# Side-chain replacements in a minibinder against a Roadblock/LAMTOR2 domain

The target is a bacterial Roadblock/LAMTOR2 domain-containing protein.

Target sequence: MYDTEQLNAIDNAILEHLIGAGIDHVIFMDLSGNAIAKHSNGKTDLDATSFAALAAGNFAAVDAMARLVGESEFSLLFHKGEKLSIHFSKVTEDTLLISMFGKNISLGLVRLKVAETIEEINRVLS

Starting binder sequence: SSEEAARRWLAKKAGKFSIALARFLVEQGKADRENPTVDVDVEFKSGNKLRITINVATATVRVH

All structures and outcomes are computed rather than measured, with the effect of each replacement inferred from a predicted complex.

## The first strand and its neighbouring loop and helix

The first candidate combines A31Y and V40M, and its predicted grip on the target tightens greatly. In the binder's loop, Ala31 has no stable partner, whereas Tyr31 lies against target Lys80, Lys83 and Leu84 and hydrogen-bonds to the Leu84 backbone. In the binder's first strand, Val40 contacts target Leu77, while the longer Met40 reaches target Phe78, as binder Ser18 and Leu21 now also do. This comparison alone cannot divide the credit. Both replacements enter the template, the best design so far, on which each new candidate is built.

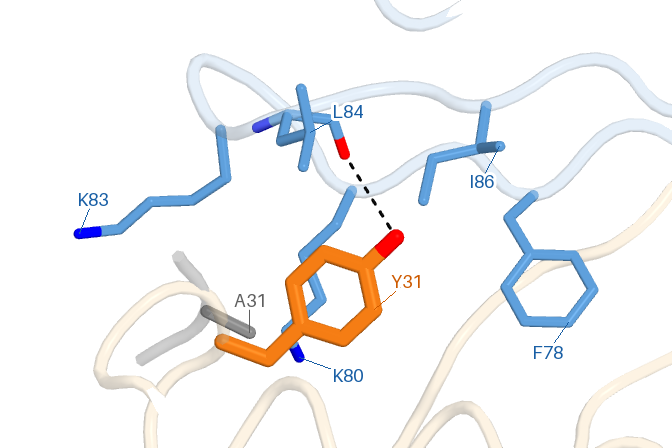
A31Y, with the old side chain in gray, the new one in orange and target residues, including Lys80, Lys83 and Leu84, in blue. In every panel, a dashed line is a polar contact in that particular model; a bond that most other predictions lack is treated as absent in the text.

F24V is predicted to leave the binder less able to bind the target. On the binder's helix, Phe24 spans target Ser50, Phe51 and Leu54. Valine keeps only Phe51 and the binder repositions, suggesting that this side chain is too short to cover the patch. The template keeps Phe24.

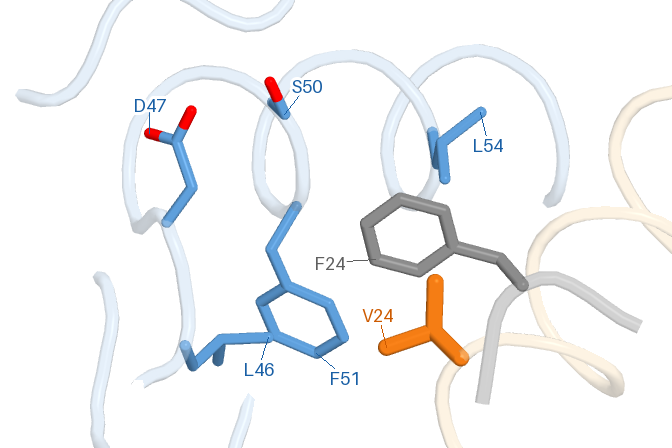
F24V beside target Ser50, Phe51 and Leu54.

The modelled interface of Y31I is about as good as that of the template. Isoleucine only grazes target Lys80, giving up tyrosine's contacts with target Lys83 and Leu84 and the hydrogen bond. Those interactions therefore seem to bring little net benefit. The template is unchanged.

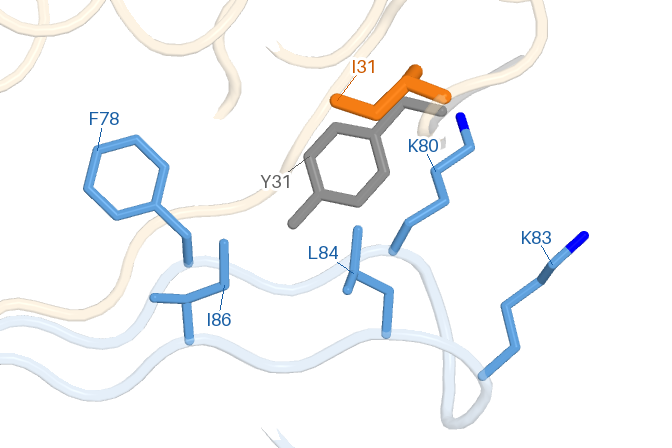
Y31I near target Lys80, Lys83 and Leu84.

F17I and A22Q together modify the binder's helix, and its predicted affinity falls sharply. Binder Phe17 rests on target Asn58, Ala61, Val62 and Met65, and isoleucine retains all but Val62. Binder Gln22 presses against target Phe78, which alanine only brushes. Either losing the broad ring or crowding a polar amide against an aromatic surface could be responsible, and neither replacement is kept.

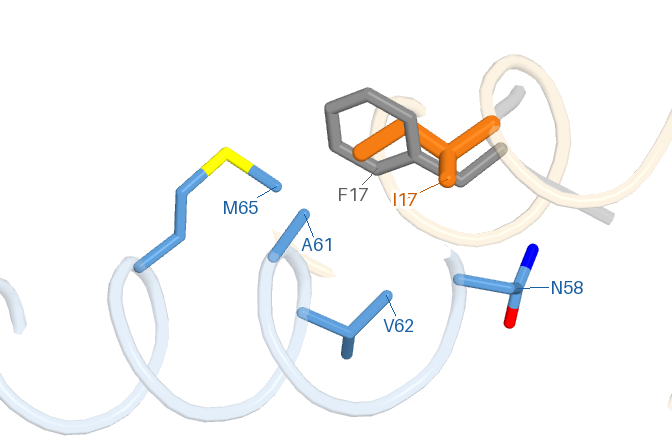
F17I against target Asn58, Ala61, Val62 and Met65.

For M40R, predicted binding is much lower. Arginine trades methionine's contact with target Phe78 for one with target His79 and a hydrogen bond to target Asn58. The new bond probably cannot repay the cost of placing a charge in a largely nonpolar part of the interface. Met40 stays in the template.

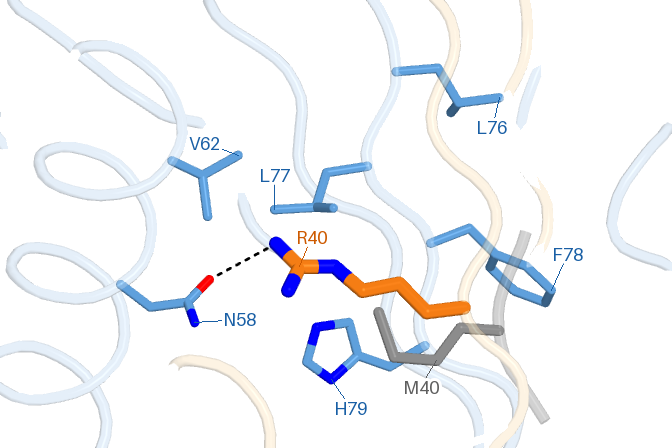
M40R among target Asn58, Phe78 and His79.

F24L with K49R is a probable impairment to modelled binding. Binder Leu24 retains target Phe51 and Leu54 and exchanges target Ser50 for Leu46. On the binder's second strand, Lys49 sits near the like-charged target Arg111, whereas Arg49 has no persistent partner. Despite that apparent relief, the binder shifts and its Ala6 and Trp9 leave target Val69. The two effects are not separated, and the pair is dropped.

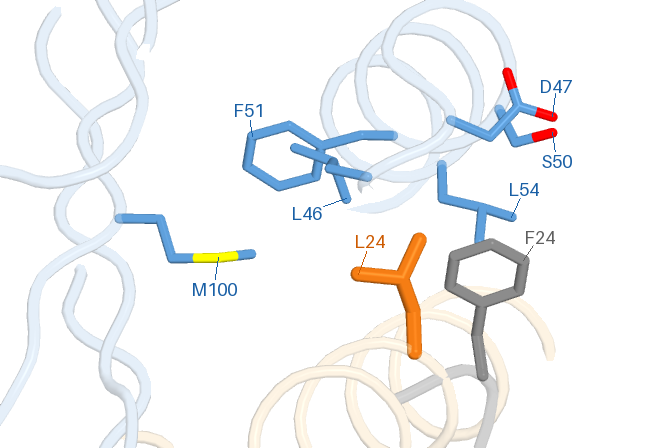
F24L beside target Leu46, Phe51 and Leu54.

The predicted grip of the candidate carrying A14F and D39R loosens. In the binder's helix, Ala14 fits against target Val62, while phenylalanine meets target Ala61 and Met65 in a displaced pose. On the binder's strand, Arg39 moves a backbone hydrogen bond from target His79 to Lys80 and lies against that lysine. Added bulk or neighbouring positive charges could explain the loss, and neither replacement is retained.

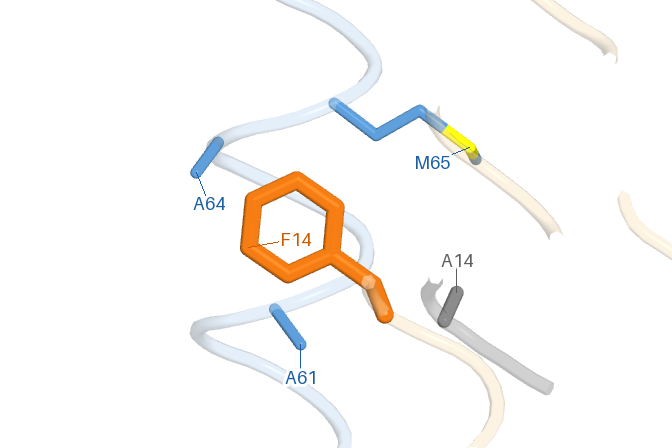
A14F near target Ala61, Ala64 and Met65, with the old binder laid onto the new pose.

S18T is expected to leave the binder less able to hold the target. Ser18 of the binder's helix contacts target Phe78, but threonine only skims target Asn58, and binder Phe17 loses its own contact with Asn58. The extra methyl group may fit poorly here, so serine remains.

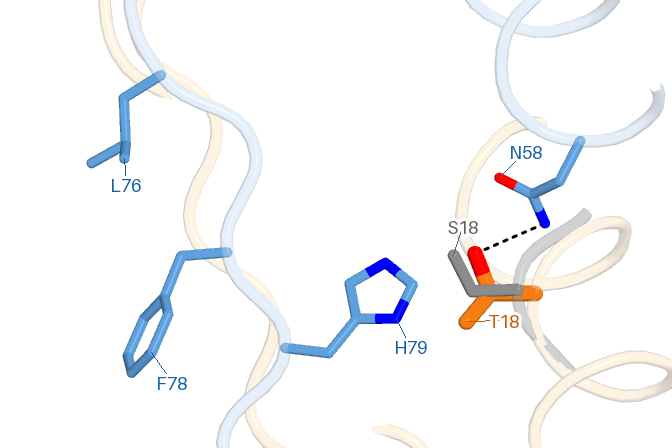
S18T near target Asn58 and Phe78.

## The strand's far end and the following loop

The modelled interface of K45R is likely worse than that of the template. Both lysine and arginine at this binder loop position form a salt bridge and a backbone hydrogen bond with target Glu73, and arginine adds a backbone bond to target Ser72. These local contacts do not explain the decline. The template keeps Lys45.

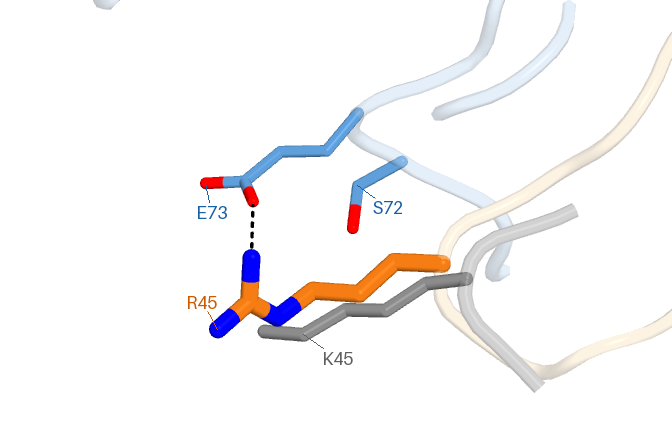
K45R beside target Ser72 and Glu73.

When E43L modifies the binder's first strand, predicted affinity falls. Leucine preserves backbone pairing with target Ser75 and adds both pairing and side-chain contact with target Leu76, but it cannot make glutamate's salt bridge to target Arg111. A charged side chain appears to suit this site better than added nonpolar contact, and binder Glu43 stays.

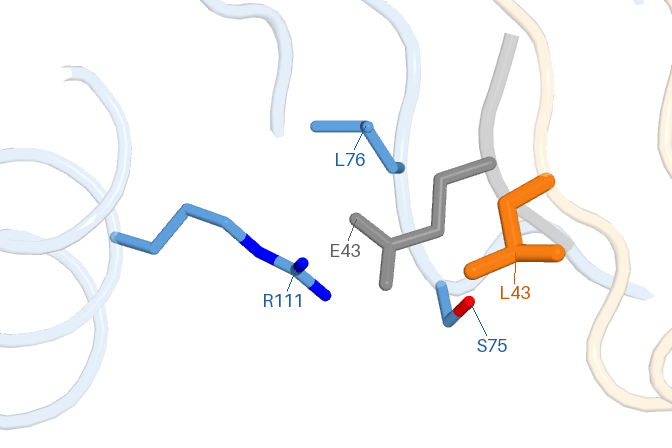
E43L near target Ser75, Leu76 and Arg111.

## The helix's nonpolar face and the turn into the strand

For L21R, predicted binding is far lower. Leu21 of the binder's helix nestles among target Phe51, Leu54, Ala55, Phe78 and Phe88. The arginine candidate cannot be placed reliably on the target, so its contacts are unknown. A long, charged side chain is presumably incompatible with this hydrophobic pocket, and leucine is retained.

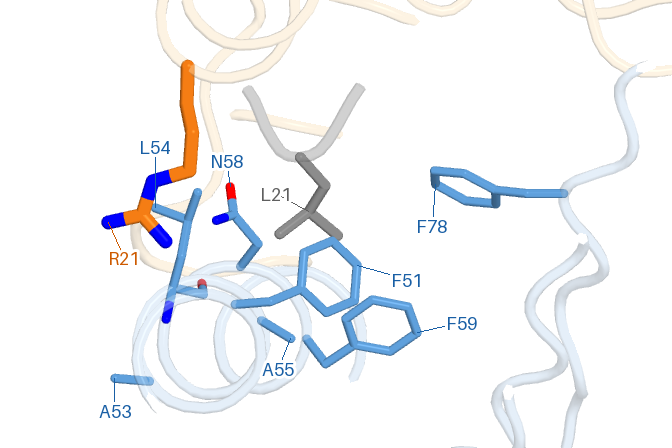
L21R laid onto the earlier design's pose, among target Phe51, Leu54, Ala55 and Phe78.

K30R is a probable large impairment to computed binding. In the binder's loop, Lys30 leans on target Leu46, whereas arginine turns to target Leu84. Farther away, binder Phe17 loses target Asn58 and Val62. With the charge conserved, side-chain shape may matter, although the contacts do not clearly account for so large an effect. Lysine stays.

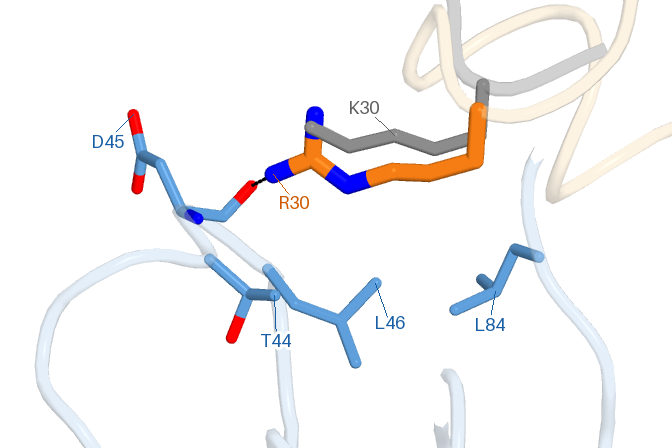
K30R near target Leu46 and Leu84.

The modelled grip of the L25F candidate loosens. Leu25 of the binder's helix touches target Leu46, Phe51 and Ile86. Phenylalanine keeps Ile86 and gains target Leu84 but leaves the other two, suggesting that a rigid ring fits this space less well. The template is unchanged.

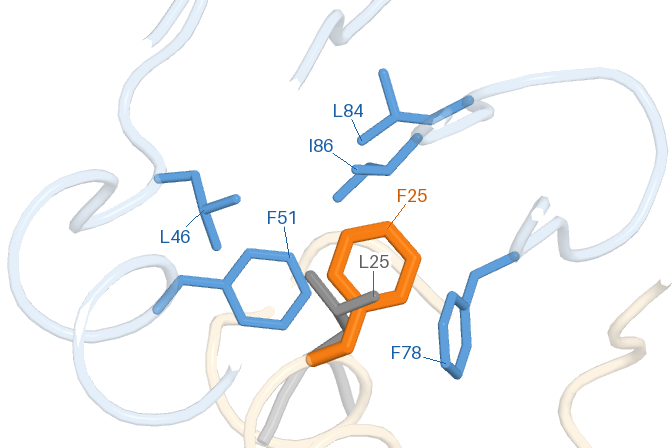
L25F among target Leu46, Phe51, Leu84 and Ile86.

D39Q is predicted to leave the binder less able to bind. As with arginine at this strand position, the backbone hydrogen bond moves from target His79 to Lys80. Both replacements remove a negative charge near that lysine, which may matter even though no salt bridge is seen. Binder Asp39 is kept.

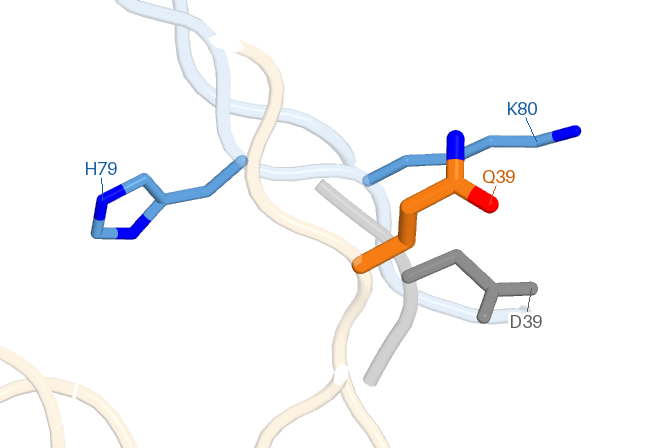
D39Q beside target His79 and Lys80.

The modelled interface of Y31A is likely better than that of the template. Alanine gives up tyrosine's packing and hydrogen bond and only grazes target Glu82 and Lys83. The binder resettles, with its Leu10 reaching target Val69, its Ser18 hydrogen-bonding to target Asn58 and its Leu21 meeting target His79. A small residue may permit a fit that neither tyrosine nor isoleucine allows. This candidate becomes the template, with V40M still in place.

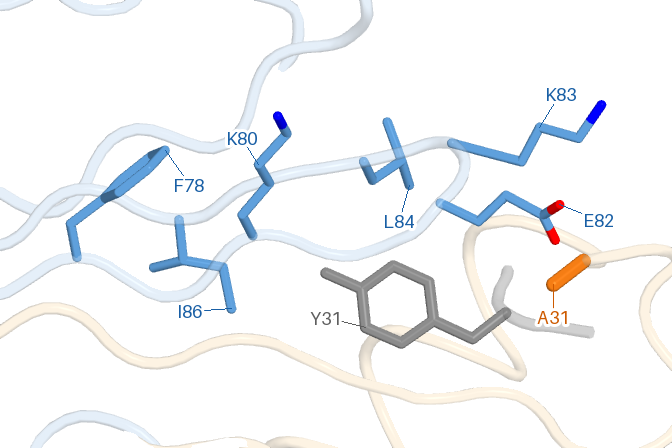
Y31A near target Lys80, Glu82, Lys83 and Leu84.

## The middle of the strand and the adjoining helix

With A14V and D41T modifying the binder, predicted affinity holds about steady. Binder Val14 meets target Val62 just as alanine does. Binder Thr41 preserves the backbone hydrogen bond to target Phe78, while its packing moves from that residue to target Leu76. These modest changes appear to preserve the fit, but neither is carried forward.

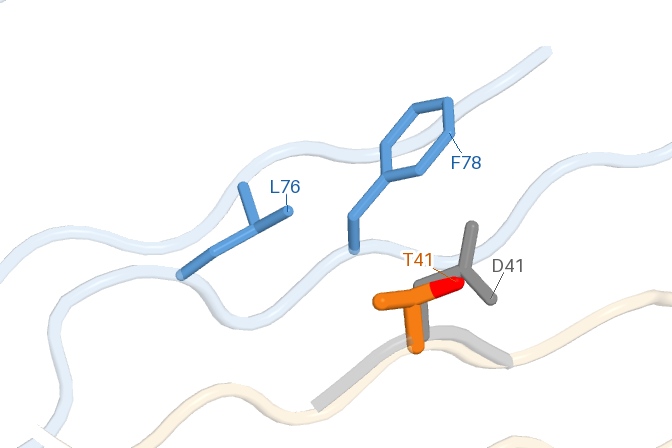
D41T beside target Leu76 and Phe78.

For G29W with M40I, predicted binding is much lower. At the end of the binder's helix, Gly29 scarcely reaches target Lys83 and Leu84, whereas tryptophan covers the target loop from Gly81 to Leu84. Binder Ile40 contacts target His79, as Met40 does in this template. Meanwhile, binder Trp9 loses target Val69, and binder Leu10 loses target Met65 and Ala66. The bulky ring may lever the helix away, or branched isoleucine may be a poor substitute for methionine. Neither is adopted.

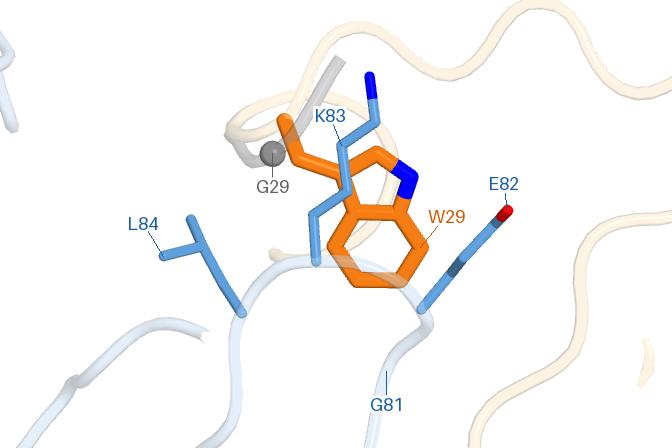
G29W against target Gly81, Glu82, Lys83 and Leu84.

F24K with D41T probably makes no net difference to modelled binding. Binder Lys24 loses the ring's contact with target Leu46 but keeps target Phe51 and Leu54 and adds a salt bridge to target Asp47. Binder Thr41 again touches target Leu76 and pairs with target Phe78. Lysine's long carbon chain and charged tip may together compensate for the ring in a way that valine and leucine cannot. The template stands.

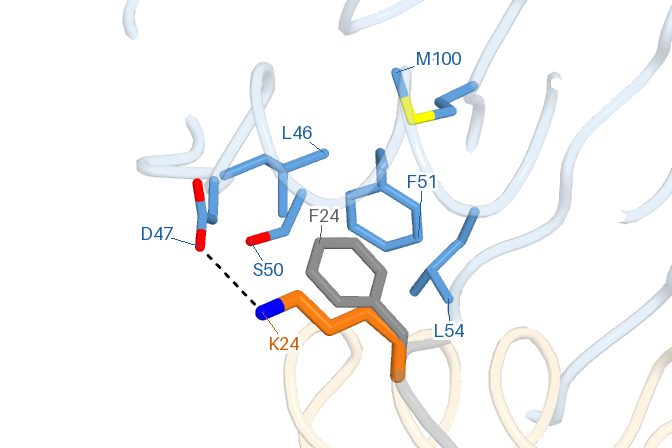
F24K near target Asp47, Phe51 and Leu54.

## The interface as a whole

The best design overall is the one obtained with Y31A: SSEEAARRWLAKKAGKFSIALARFLVEQGKADRENPTVDMDVEFKSGNKLRITINVATATVRVH

It differs from the starting binder only by V40M and is predicted to bind far better, which assigns the net gain to that replacement.

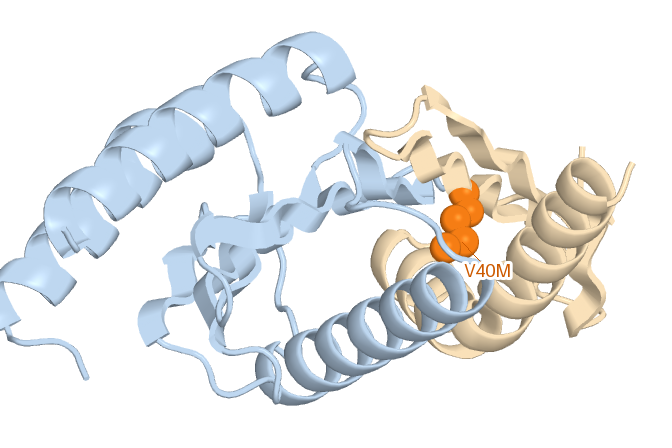
The final complex, with the target in pale blue, the binder in pale orange and the V40M side chain as orange spheres.

The predictions favor a binder that lays a nonpolar helix face across the target's helices and pairs a strand with the target's Ser75 to Lys80 segment. On the binder's helix, they favor leucine at 21 in the pocket around target Phe51, Leu54 and Phe88, leucine at 25 against target Ile86, and a small serine at 18 beside target Asn58. Binder position 24 appears to need reach, from phenylalanine or from a lysine that also engages target Asp47. Support for binder Phe17 and a compact residue at 14 comes only from paired replacements.

Along the binder's strand and loops, the predictions favor flexible, uncharged methionine at 40, acidic residues at 39 and 43, lysine over arginine at 30 and 45, and alanine at 31. They weigh most heavily against arginine at binder positions 21, 30 or 40, and against the pairs F17I with A22Q and G29W with M40I. Larger side chains that add local contacts often fare no better in these models, so each is best judged by how the whole binder sits.